The binder covers a surface of a ChrR-like cupin domain-containing protein from Brevibacillus that is made of a strand near the N-terminus, a later strand and the helix that follows it. The binder is an 88-residue minibinder with a long N-terminal loop and three helices. All structures and outcomes here are computational predictions, not assay results.

Target: MPGTYFKLLFCDLVSGNFTLLLKVDPNIKAAIHWHLHNTEAYIIEGGFYYEDGDDKGYAGYYTCESAGAIHEPFTAPEGVTMLAISHGPIGGYTDDGQLALMADARLHYLMARENGAVEFTTLVDYTHGSL

Starting binder: SPRNPDNVDPDTYVNLYGELDDEPDSAEWVLEMAGHSWQTYGEQAARAVLRRWGLAEDSPGDSELARARRRAALRRLEEARREVERRR

The predicted pose of the binder on its target:
Amino acid sequence: MPGTYFKLLFCDLVSGNFTLLLKVDPNIKAAIHWHLHNTEAYIIEGGFYYEDGDDKGYAGYYTCESAGAIHEPFTAPEGVTMLAISHGPIGGYTDDGQLALMADARLHYLMARENGAVEFTTLVDYTHGSL
Amino acid sequence: SPRNPDNVDPDTYVNLYGELDDEPDSAEWVLEMAGHSWQTYGEQAARAVLRRWGLAEDSPGDSELARARRRAALRRLEEARREVERRR
């Protein structure tokens, strides 16, 4: 899925909480999966819409995707930039019913580290062979 | 350390859907992630990691490198499984 980017701002490998700046290109459908645990977001720029509702998230708004809510948001023509606070793994199911990536705090950290993108990351860990 | 240039935009954002590059050791961090996923969430989660980065199944025209990476990934999953069982 193209057009979805993150900066890892805070990463707690003990609790599993993490905070991202999330940036999604214009006119993207379903690039963001919110539905495993509560993910809180504050929209900084642009916005998104839900396919089957009037709910909108645009600059200045707070939103929370609760566990069990399954939506495929569309990004606005301007795209979206948001501060996302995740209280657990982000994941879901692919269209063919397979488990999608369980992107938890550690996976986000590993992806960011391997791409040289942890300069601004506040990391909480109790390192025992992990960092 | 090898990076795929398509994985990071000019403002140091990480592309969530970036692909592996062709460097011989570029898959090691994916294997680390798969091991973690197995130990924490189980086999389906680890296999999702491998699918995400193209290490789970043959693709048309697979190179010898691609096949070797897949064999290494399967060995890493088996090692992770045995480690979980030893801790019981």
């Amino acid at each position: 899925m193209p057009g979805t980017y993150f900066k890892l701002l805070f990463c707690d490998l003990v609790s599993g909480n993490f905070t991202l700046l999330l940036k999604v290109d214009p006119n993207i459908k379903a690039a963001i999966h919110w539905h495993l645990h509560n993910t809180e977001a504050y929209i900084i720029e642009g916005g998104f819409y839900y396919e089957d509702g009037d709910d909108k998230g645009y600059a200045g708004y707070y939103t929370c995707e609760s566990a069990g809510a399954i939506h495929e948001p569309f990004t606005a023509p301007e795209g979206v930039t948001m501060l996302a606070i995740s209280h657990g793994p982000i994941g879901g199911y692919t269209d063919d019913g397979q488990l999608a990536l369980m992107a938890d705090a550690r996976l986000h950290y590993l992806m960011a580290r391997e791409n040289g993108a942890v300069e601004f990351t506040t990391l909480v860990d109790y390192t025992h062979g992990s960092l | 350390s090898p990076r795929n240039p398509d994985n990071v935009d000019p403002d140091t954002y990480v592309n969530l859907y970036g692909e592996l590059d062709d460097e011989p050791d570029s898959a090691e961090w994916v294997l680390e992630m798969a091991g973690h996923s197995w130990q924490t969430y189980g086999e389906q989660a680890a296999r999702a990691v491998l699918r995400r980065w193209g290490l789970a199944e043959d693709s048309p025209g697979d190179s010898e490198l691609a096949r070797a990476r897949r064999r290494a990934a399967l060995r890493r999953l088996e090692e992770a499984r045995r480690e979980v069982e030893r801790r019981r």

Every mutation is in the binder, and each variant is built on and compared with the incumbent, the best design so far.

## Variant 1: Tyr17Met, Arg51Leu

Tyr17, in the loop, rests on target Met1 and Thr4. Arg51, in helix 2, hydrogen-bonds to target Gln98 and the Leu99 backbone. The complex bearing Tyr17Met and Arg51Leu is predicted to be looser than the starting one. The variant cannot be placed reliably on the target. Leucine cannot make arginine's hydrogen bonds, a possible cause, but either mutation could be responsible.

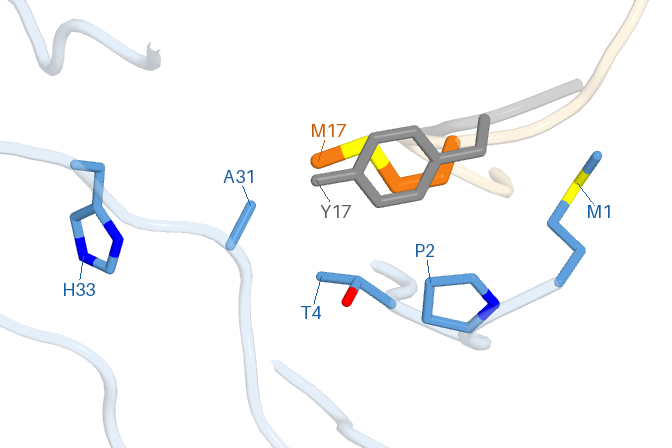
Tyr17Met near target Met1, Pro2 and Thr4, with the old side chain gray, the new one orange and target residues blue. In every panel, a dashed line is a polar contact in that particular model; the description keeps to bonds found in a majority of the models.

## Variant 2: Thr12Gly

Thr12, in the loop, only grazes target Lys7 and Ala117. Introducing Thr12Gly is predicted to improve binding, and it is carried forward. Glycine brushes the same residues and target Phe6, while binder Val14 loses contact with target Ala112. These contacts do not explain the gain; glycine may let the loop bend more comfortably.

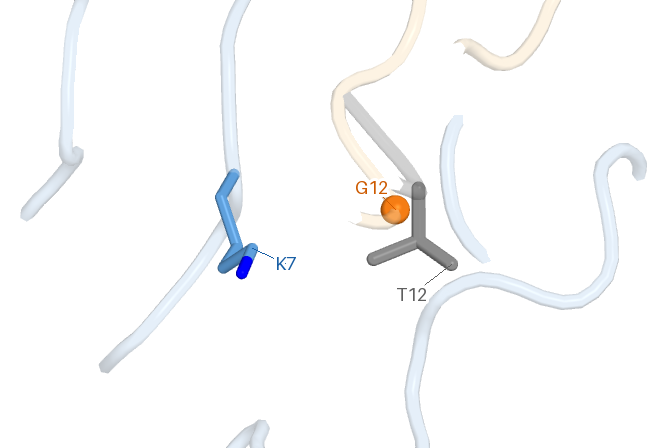
Thr12Gly beside target Lys7.

## Variant 3: Arg51Glu

Arg51 hydrogen-bonds to the backbone of target Leu99. The Arg51Glu variant is predicted to bind far less tightly than the incumbent, and has no dependable pose. Glutamate is shorter, reverses the charge and cannot donate a hydrogen bond. With both replacements of Arg51 appearing in weaker designs, a long, positive side chain seems to suit this spot.

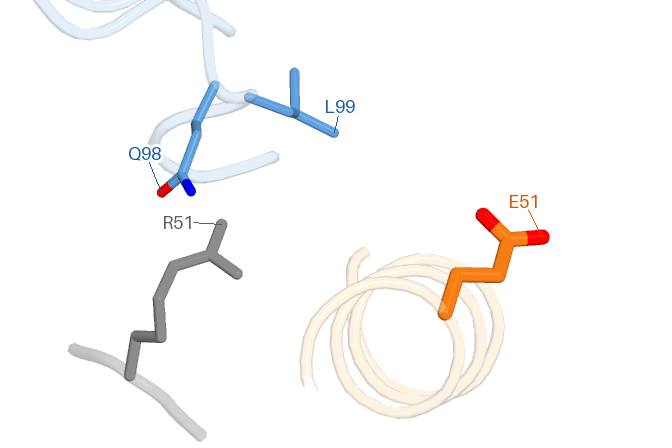
Arg51Glu, overlaid on the earlier design's pose, with target Gln98 and Leu99.

## Variant 4: Arg3Phe, Val14Pro

Arg3, early in the loop, skims target Glu114 and Asn115. Val14 pairs backbone to backbone with target Phe6 and contacts both it and Asn115. Arg3Phe with Val14Pro is expected to make the binder far less potent at binding. No trustworthy complex emerges. Proline lacks an amide hydrogen and probably disrupts the pairing, though its effect is not isolated.

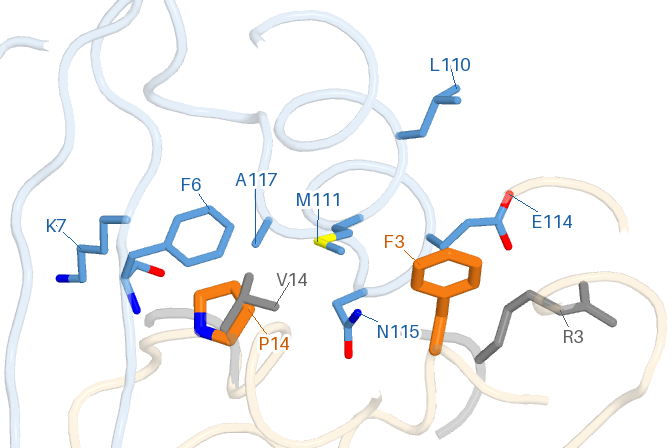
Val14Pro and Arg3Phe, with target Phe6, Glu114 and Asn115.

## Variant 5: Met33Tyr, His36Tyr

In helix 1, Met33 lies against target Arg106, Leu107 and Leu110, while His36 touches Arg106 and hydrogen-bonds to target Asp104. The complex bearing Met33Tyr and His36Tyr is predicted to be tighter, and both join the incumbent.

Tyr33 keeps methionine's contacts and adds hydrogen bonds to target Asp104 and the Met102 backbone. Tyr36 keeps only the Arg106 contact. Elsewhere, binder Trp29 reaches target Leu107, while binder Asn7, Leu16 and Glu32 each lose an interaction. A ring against leucines with a hydroxyl reaching polar partners is a plausible source of the gain, but the credit belongs to the pair.

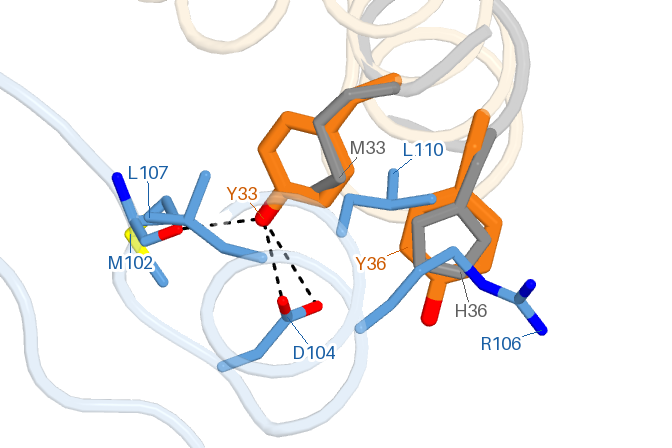
Met33Tyr and His36Tyr, with target Met102, Asp104, Arg106, Leu107 and Leu110.

## Variant 6: Val14Ile, Leu16His

Val14 contacts target Phe6, Met111 and Asn115. Leu16 pairs with the backbone of target Thr4 and lies against Thr4 and Phe6. Together, Val14Ile and Leu16His have no clear effect on predicted binding. Ile14 trades target Asn115 for Ala112 and Ala117, and His16 adds a hydrogen bond to target His108, while binder Tyr17 leaves target Thr4. Both backbone pairings survive, which may matter more than these exchanges.

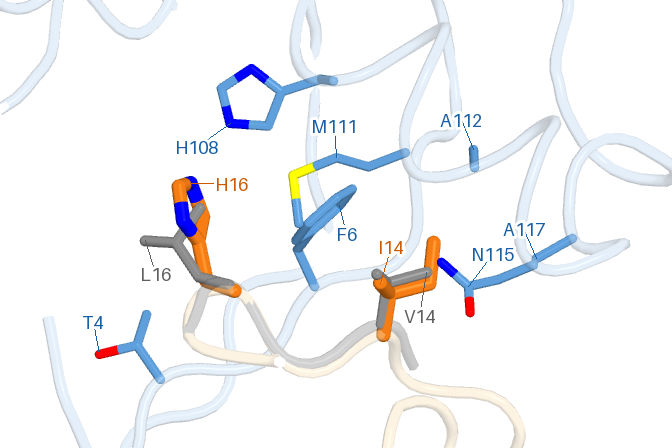
Val14Ile and Leu16His, with target Thr4, Phe6, His108 and Ala112.

## Variant 7: Val8Asp, Leu16Lys

Val8, in the loop, touches target Asn115, and Leu16 sits on target Thr4 and Phe6. The Val8Asp, Leu16Lys variant is predicted to bind about as tightly as the incumbent. Asp8 has no stable partner, binder Asp9 loses its salt bridge to target Lys23, and binder Trp53 leaves target Leu101. Lys16 preserves leucine's contacts, probably through its backbone and hydrocarbon stem.

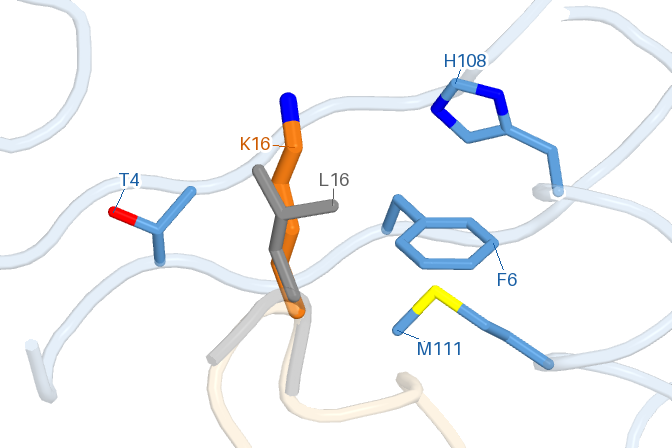
Leu16Lys, with target Thr4, Phe6, His108 and Met111.

## Variant 8: Arg3His, Tyr13Ile

Arg3 touches target Asn115, and Tyr13 in the loop spreads across target Tyr5, Phe6, Lys7, Leu21 and Lys23. Arg3His with Tyr13Ile is expected to leave binding potency about equal. His3 makes no lasting contact, Ile13 retains only target Tyr5 and Lys7, and the salt bridge to Lys23 disappears. Binder Leu16 gains target Met111. Tyrosine's broad footprint apparently contributes less than its size suggests.

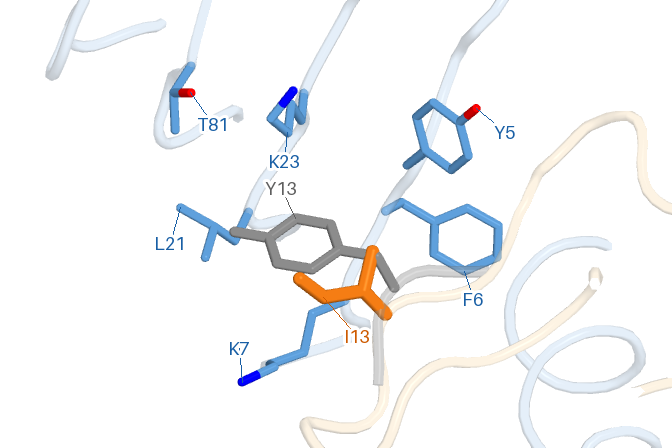
Tyr13Ile, with target Tyr5, Phe6, Lys7, Leu21 and Lys23.

## Variant 9: Val14Ala, Tyr17Glu

Val14 meets target Phe6, Met111 and Asn115, and Tyr17 covers target Met1, Pro2 and Thr4. The modelled complex bearing Val14Ala and Tyr17Glu is about as tight as the incumbent's. Ala14 keeps only target Phe6, backbone pairing included, and Glu17 only Pro2; binder Val49 gains target Leu101. Tolerance of alanine and isoleucine suggests that position 14 works mainly through its backbone.

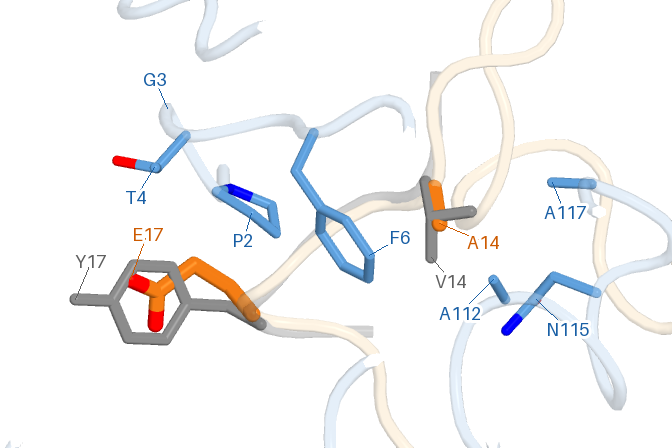
Val14Ala and Tyr17Glu, with target Pro2, Thr4 and Phe6.

## Variant 10: Tyr13Leu, Gln44Asp

Tyr13 lies over the target's N-terminal strand, Leu21 and Lys23, while Gln44 in helix 2 touches target Leu99. Introducing Tyr13Leu and Gln44Asp leaves predicted binding essentially unchanged. Leu13 gives up only target Leu21, and Asp44 scarcely reaches Leu99. Binder Asp11 loses its backbone hydrogen bond to target Lys7, and binder Glu32 regains target Leu110. Again, an aliphatic side chain seems sufficient at position 13.

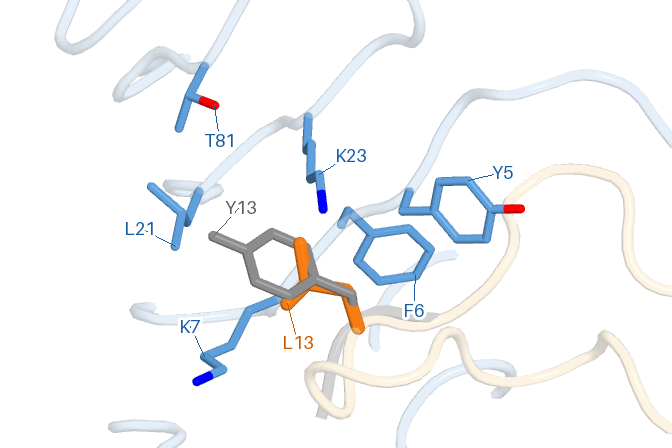
Tyr13Leu, with target Tyr5, Phe6, Lys7, Leu21 and Lys23.

## Variant 11: Asp9Ser, Asn15Asp

In the loop, Asp9 forms a salt bridge with target Lys23, and Asn15 rests on target Tyr5. The Asp9Ser, Asn15Asp variant is computed to bind about as tightly as the incumbent. Ser9 has no steady partner, while Asp15 stays on Tyr5. The bridge appears dispensable, perhaps because water competes for both charges.

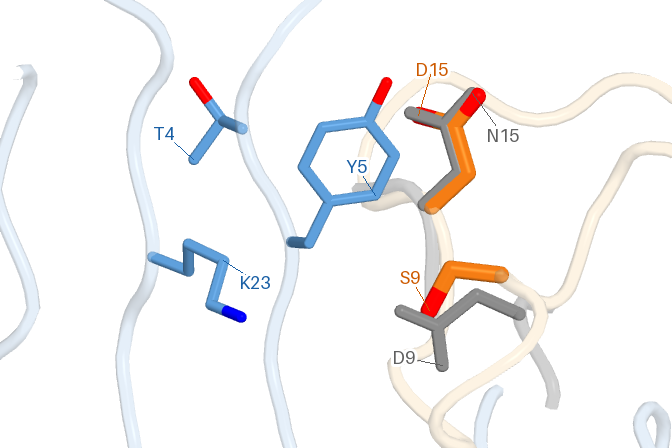
Asn15Asp and Asp9Ser, with target Thr4, Tyr5 and Lys23.

## Variant 12: Pro10Asp

Pro10, in the loop, has no persistent contact with the target. Pro10Asp is expected to leave the binder equally potent at binding. Aspartate also stays clear of the target, and the loop seems not to need proline's rigidity here.

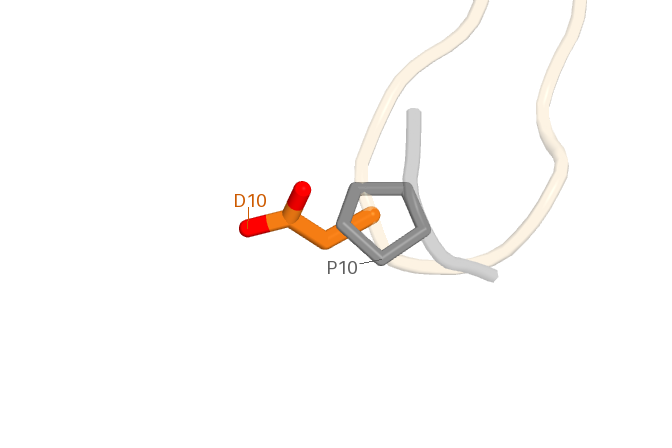
Pro10Asp, with no target residue close enough to draw.

## Variant 13: Glu32Tyr, Ala45Ile

Glu32 in helix 1 lightly touches target Leu110 and Arg113, and Ala45 in helix 2 grazes target Leu99 and Met102. The complex bearing Glu32Tyr and Ala45Ile is predicted to be far looser. Its pose is too uncertain to yield contacts. The added bulk may crowd the interface, or the lost charge near Arg113 may matter; the two mutations cannot be separated.

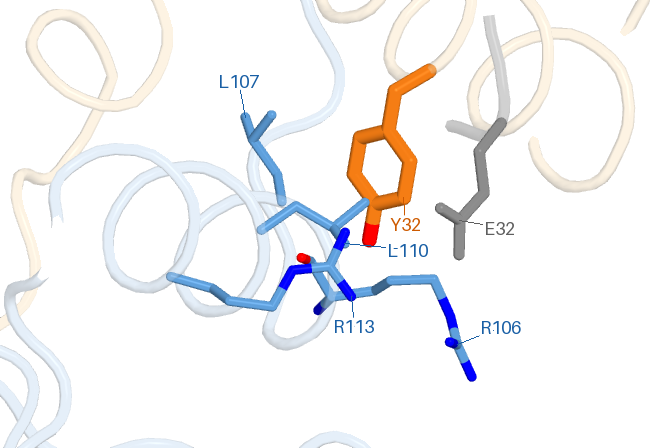
Glu32Tyr, overlaid on the earlier design's pose, with target Arg106, Leu107, Leu110 and Arg113.

## Variant 14: Tyr17His, Tyr33Phe

Tyr17 covers target Met1, Pro2 and Thr4. Tyr33 lies along the target helix and hydrogen-bonds to target Asp104 and the Met102 backbone. Together, Tyr17His and Tyr33Phe sharply impair predicted binding.

Phe33 stays against target Arg106, Leu107 and Leu110 but loses both hydrogen bonds, and binder Trp53 leaves Leu107. A new bond from His17 to the target's Thr4 backbone does not compensate, nor do new contacts from binder Leu16 and Glu19. Since position 17 has tolerated glutamate, the missing hydroxyl at 33 is the likelier cause, though it is not tested alone.

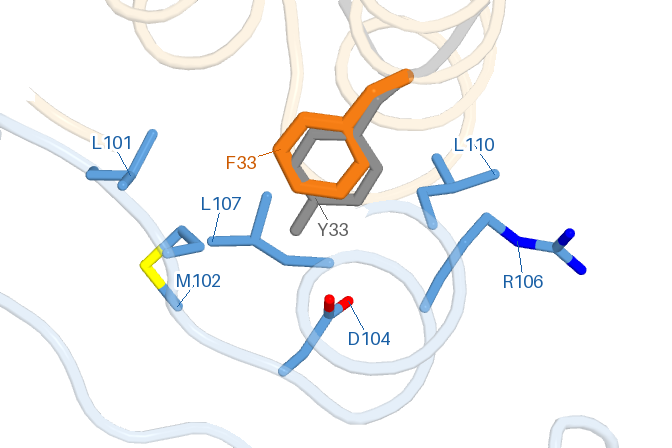
Tyr33Phe, with target Met102, Asp104, Arg106, Leu107 and Leu110.

## Variant 15: Arg3Met, Ala48Val

Arg3 touches target Asn115, and Ala48 in helix 2 skims target Leu99, Ala100 and Leu101. The Arg3Met, Ala48Val variant is predicted to bind about as tightly as the incumbent. Met3 keeps the Asn115 contact. Val48 settles against both target leucines, but binder Arg51 loses its bond to the Leu99 backbone. These changes may cancel, or that bond may be only part of what Arg51 contributes.

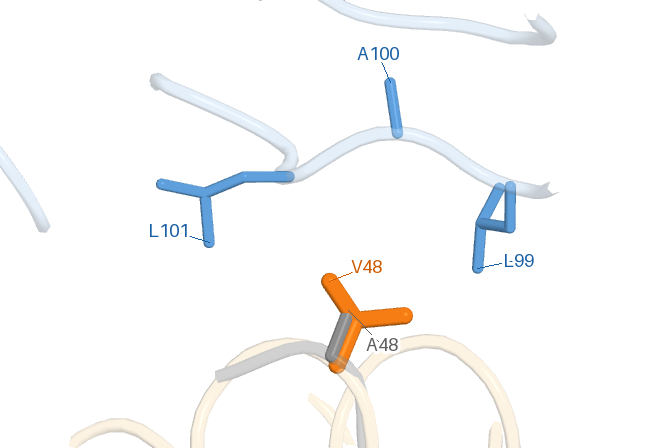
Ala48Val, with target Leu99, Ala100 and Leu101.

## Variant 16: Leu16Phe, Arg75Glu

Leu16 contacts target Thr4 and Phe6, while Arg75 in helix 3 has no steady target partner. Leu16Phe with Arg75Glu is expected to make the binder more potent at binding, and both are kept.

Phe16 retains the backbone pairing and leucine's contacts, and extends to target Leu101, Leu107 and Met111. Its large nonpolar ring probably fills a hydrophobic hollow that histidine and lysine do not exploit. Glu75 remains off the interface, although an indirect effect of its charge cannot be excluded.

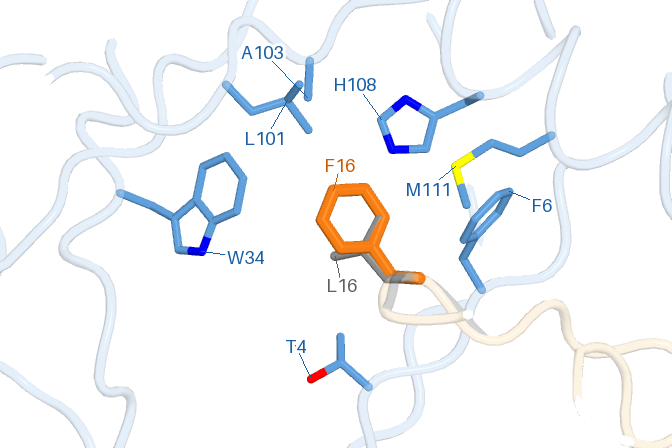
Leu16Phe, with target Thr4, Phe6, Leu101, His108 and Met111.

## Variant 17: Tyr17Asp

Tyr17 now rests only on target Thr4. The complex bearing Tyr17Asp is predicted to be about as tight as the incumbent's. Asp17 and binder Phe16 both touch target Met1, while binder Val14 and Ala48 lose target Met111 and Leu99, respectively. Position 17 apparently needs no aromatic ring.

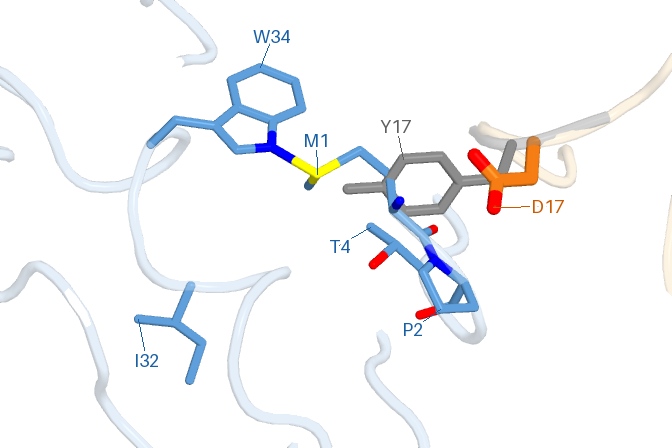
Tyr17Asp, with target Met1, Pro2 and Thr4.

## The resulting design

The best design is variant 16, which carries Thr12Gly, Leu16Phe, Met33Tyr, His36Tyr and Arg75Glu. Its interface is modelled with confidence, and it is predicted to bind far better than the starting binder.

Final binder: SPRNPDNVDPDGYVNFYGELDDEPDSAEWVLEYAGYSWQTYGEQAARAVLRRWGLAEDSPGDSELARARRRAALERLEEARREVERRR

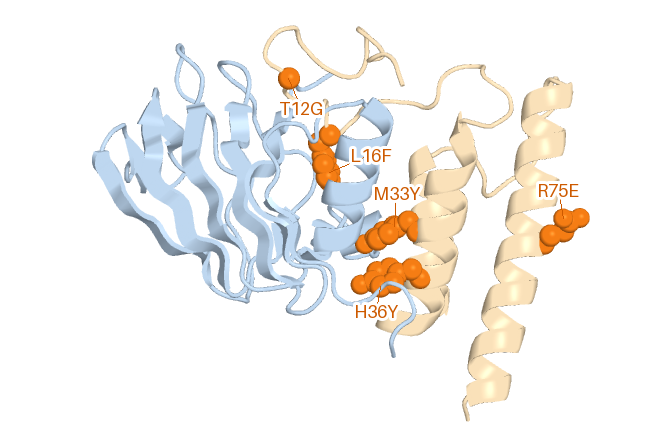
The final complex, with the target pale blue, the binder pale orange and side chains that differ from the start as orange spheres.

## What this target wants

The predictions favor a loop that pairs its backbone with target Phe6 and Thr4 through binder positions 14 and 16. They favor phenylalanine at 16, reaching the hydrophobic patch of target Leu101, Leu107 and Met111, and glycine at 12. Binder Trp29 and Trp53 cover parts of the same patch but are never varied.

Around target Asp104, they favor aromatic rings with hydroxyls. Binder Tyr33 has the strongest support, and in the final model Tyr36 and the untested Tyr41 also hydrogen-bond to that aspartate. Arginine is preferred at binder position 51, beside target Leu99.

Binder positions 3, 8, 9, 10, 13, 15, 17, 44 and 48 accept at least some substitutions with little predicted change. The predictions argue against glutamate at 51 and, with less certainty because each comes with another mutation, against leucine at 51, proline at 14, phenylalanine at 33, and added bulk at 32 and 45.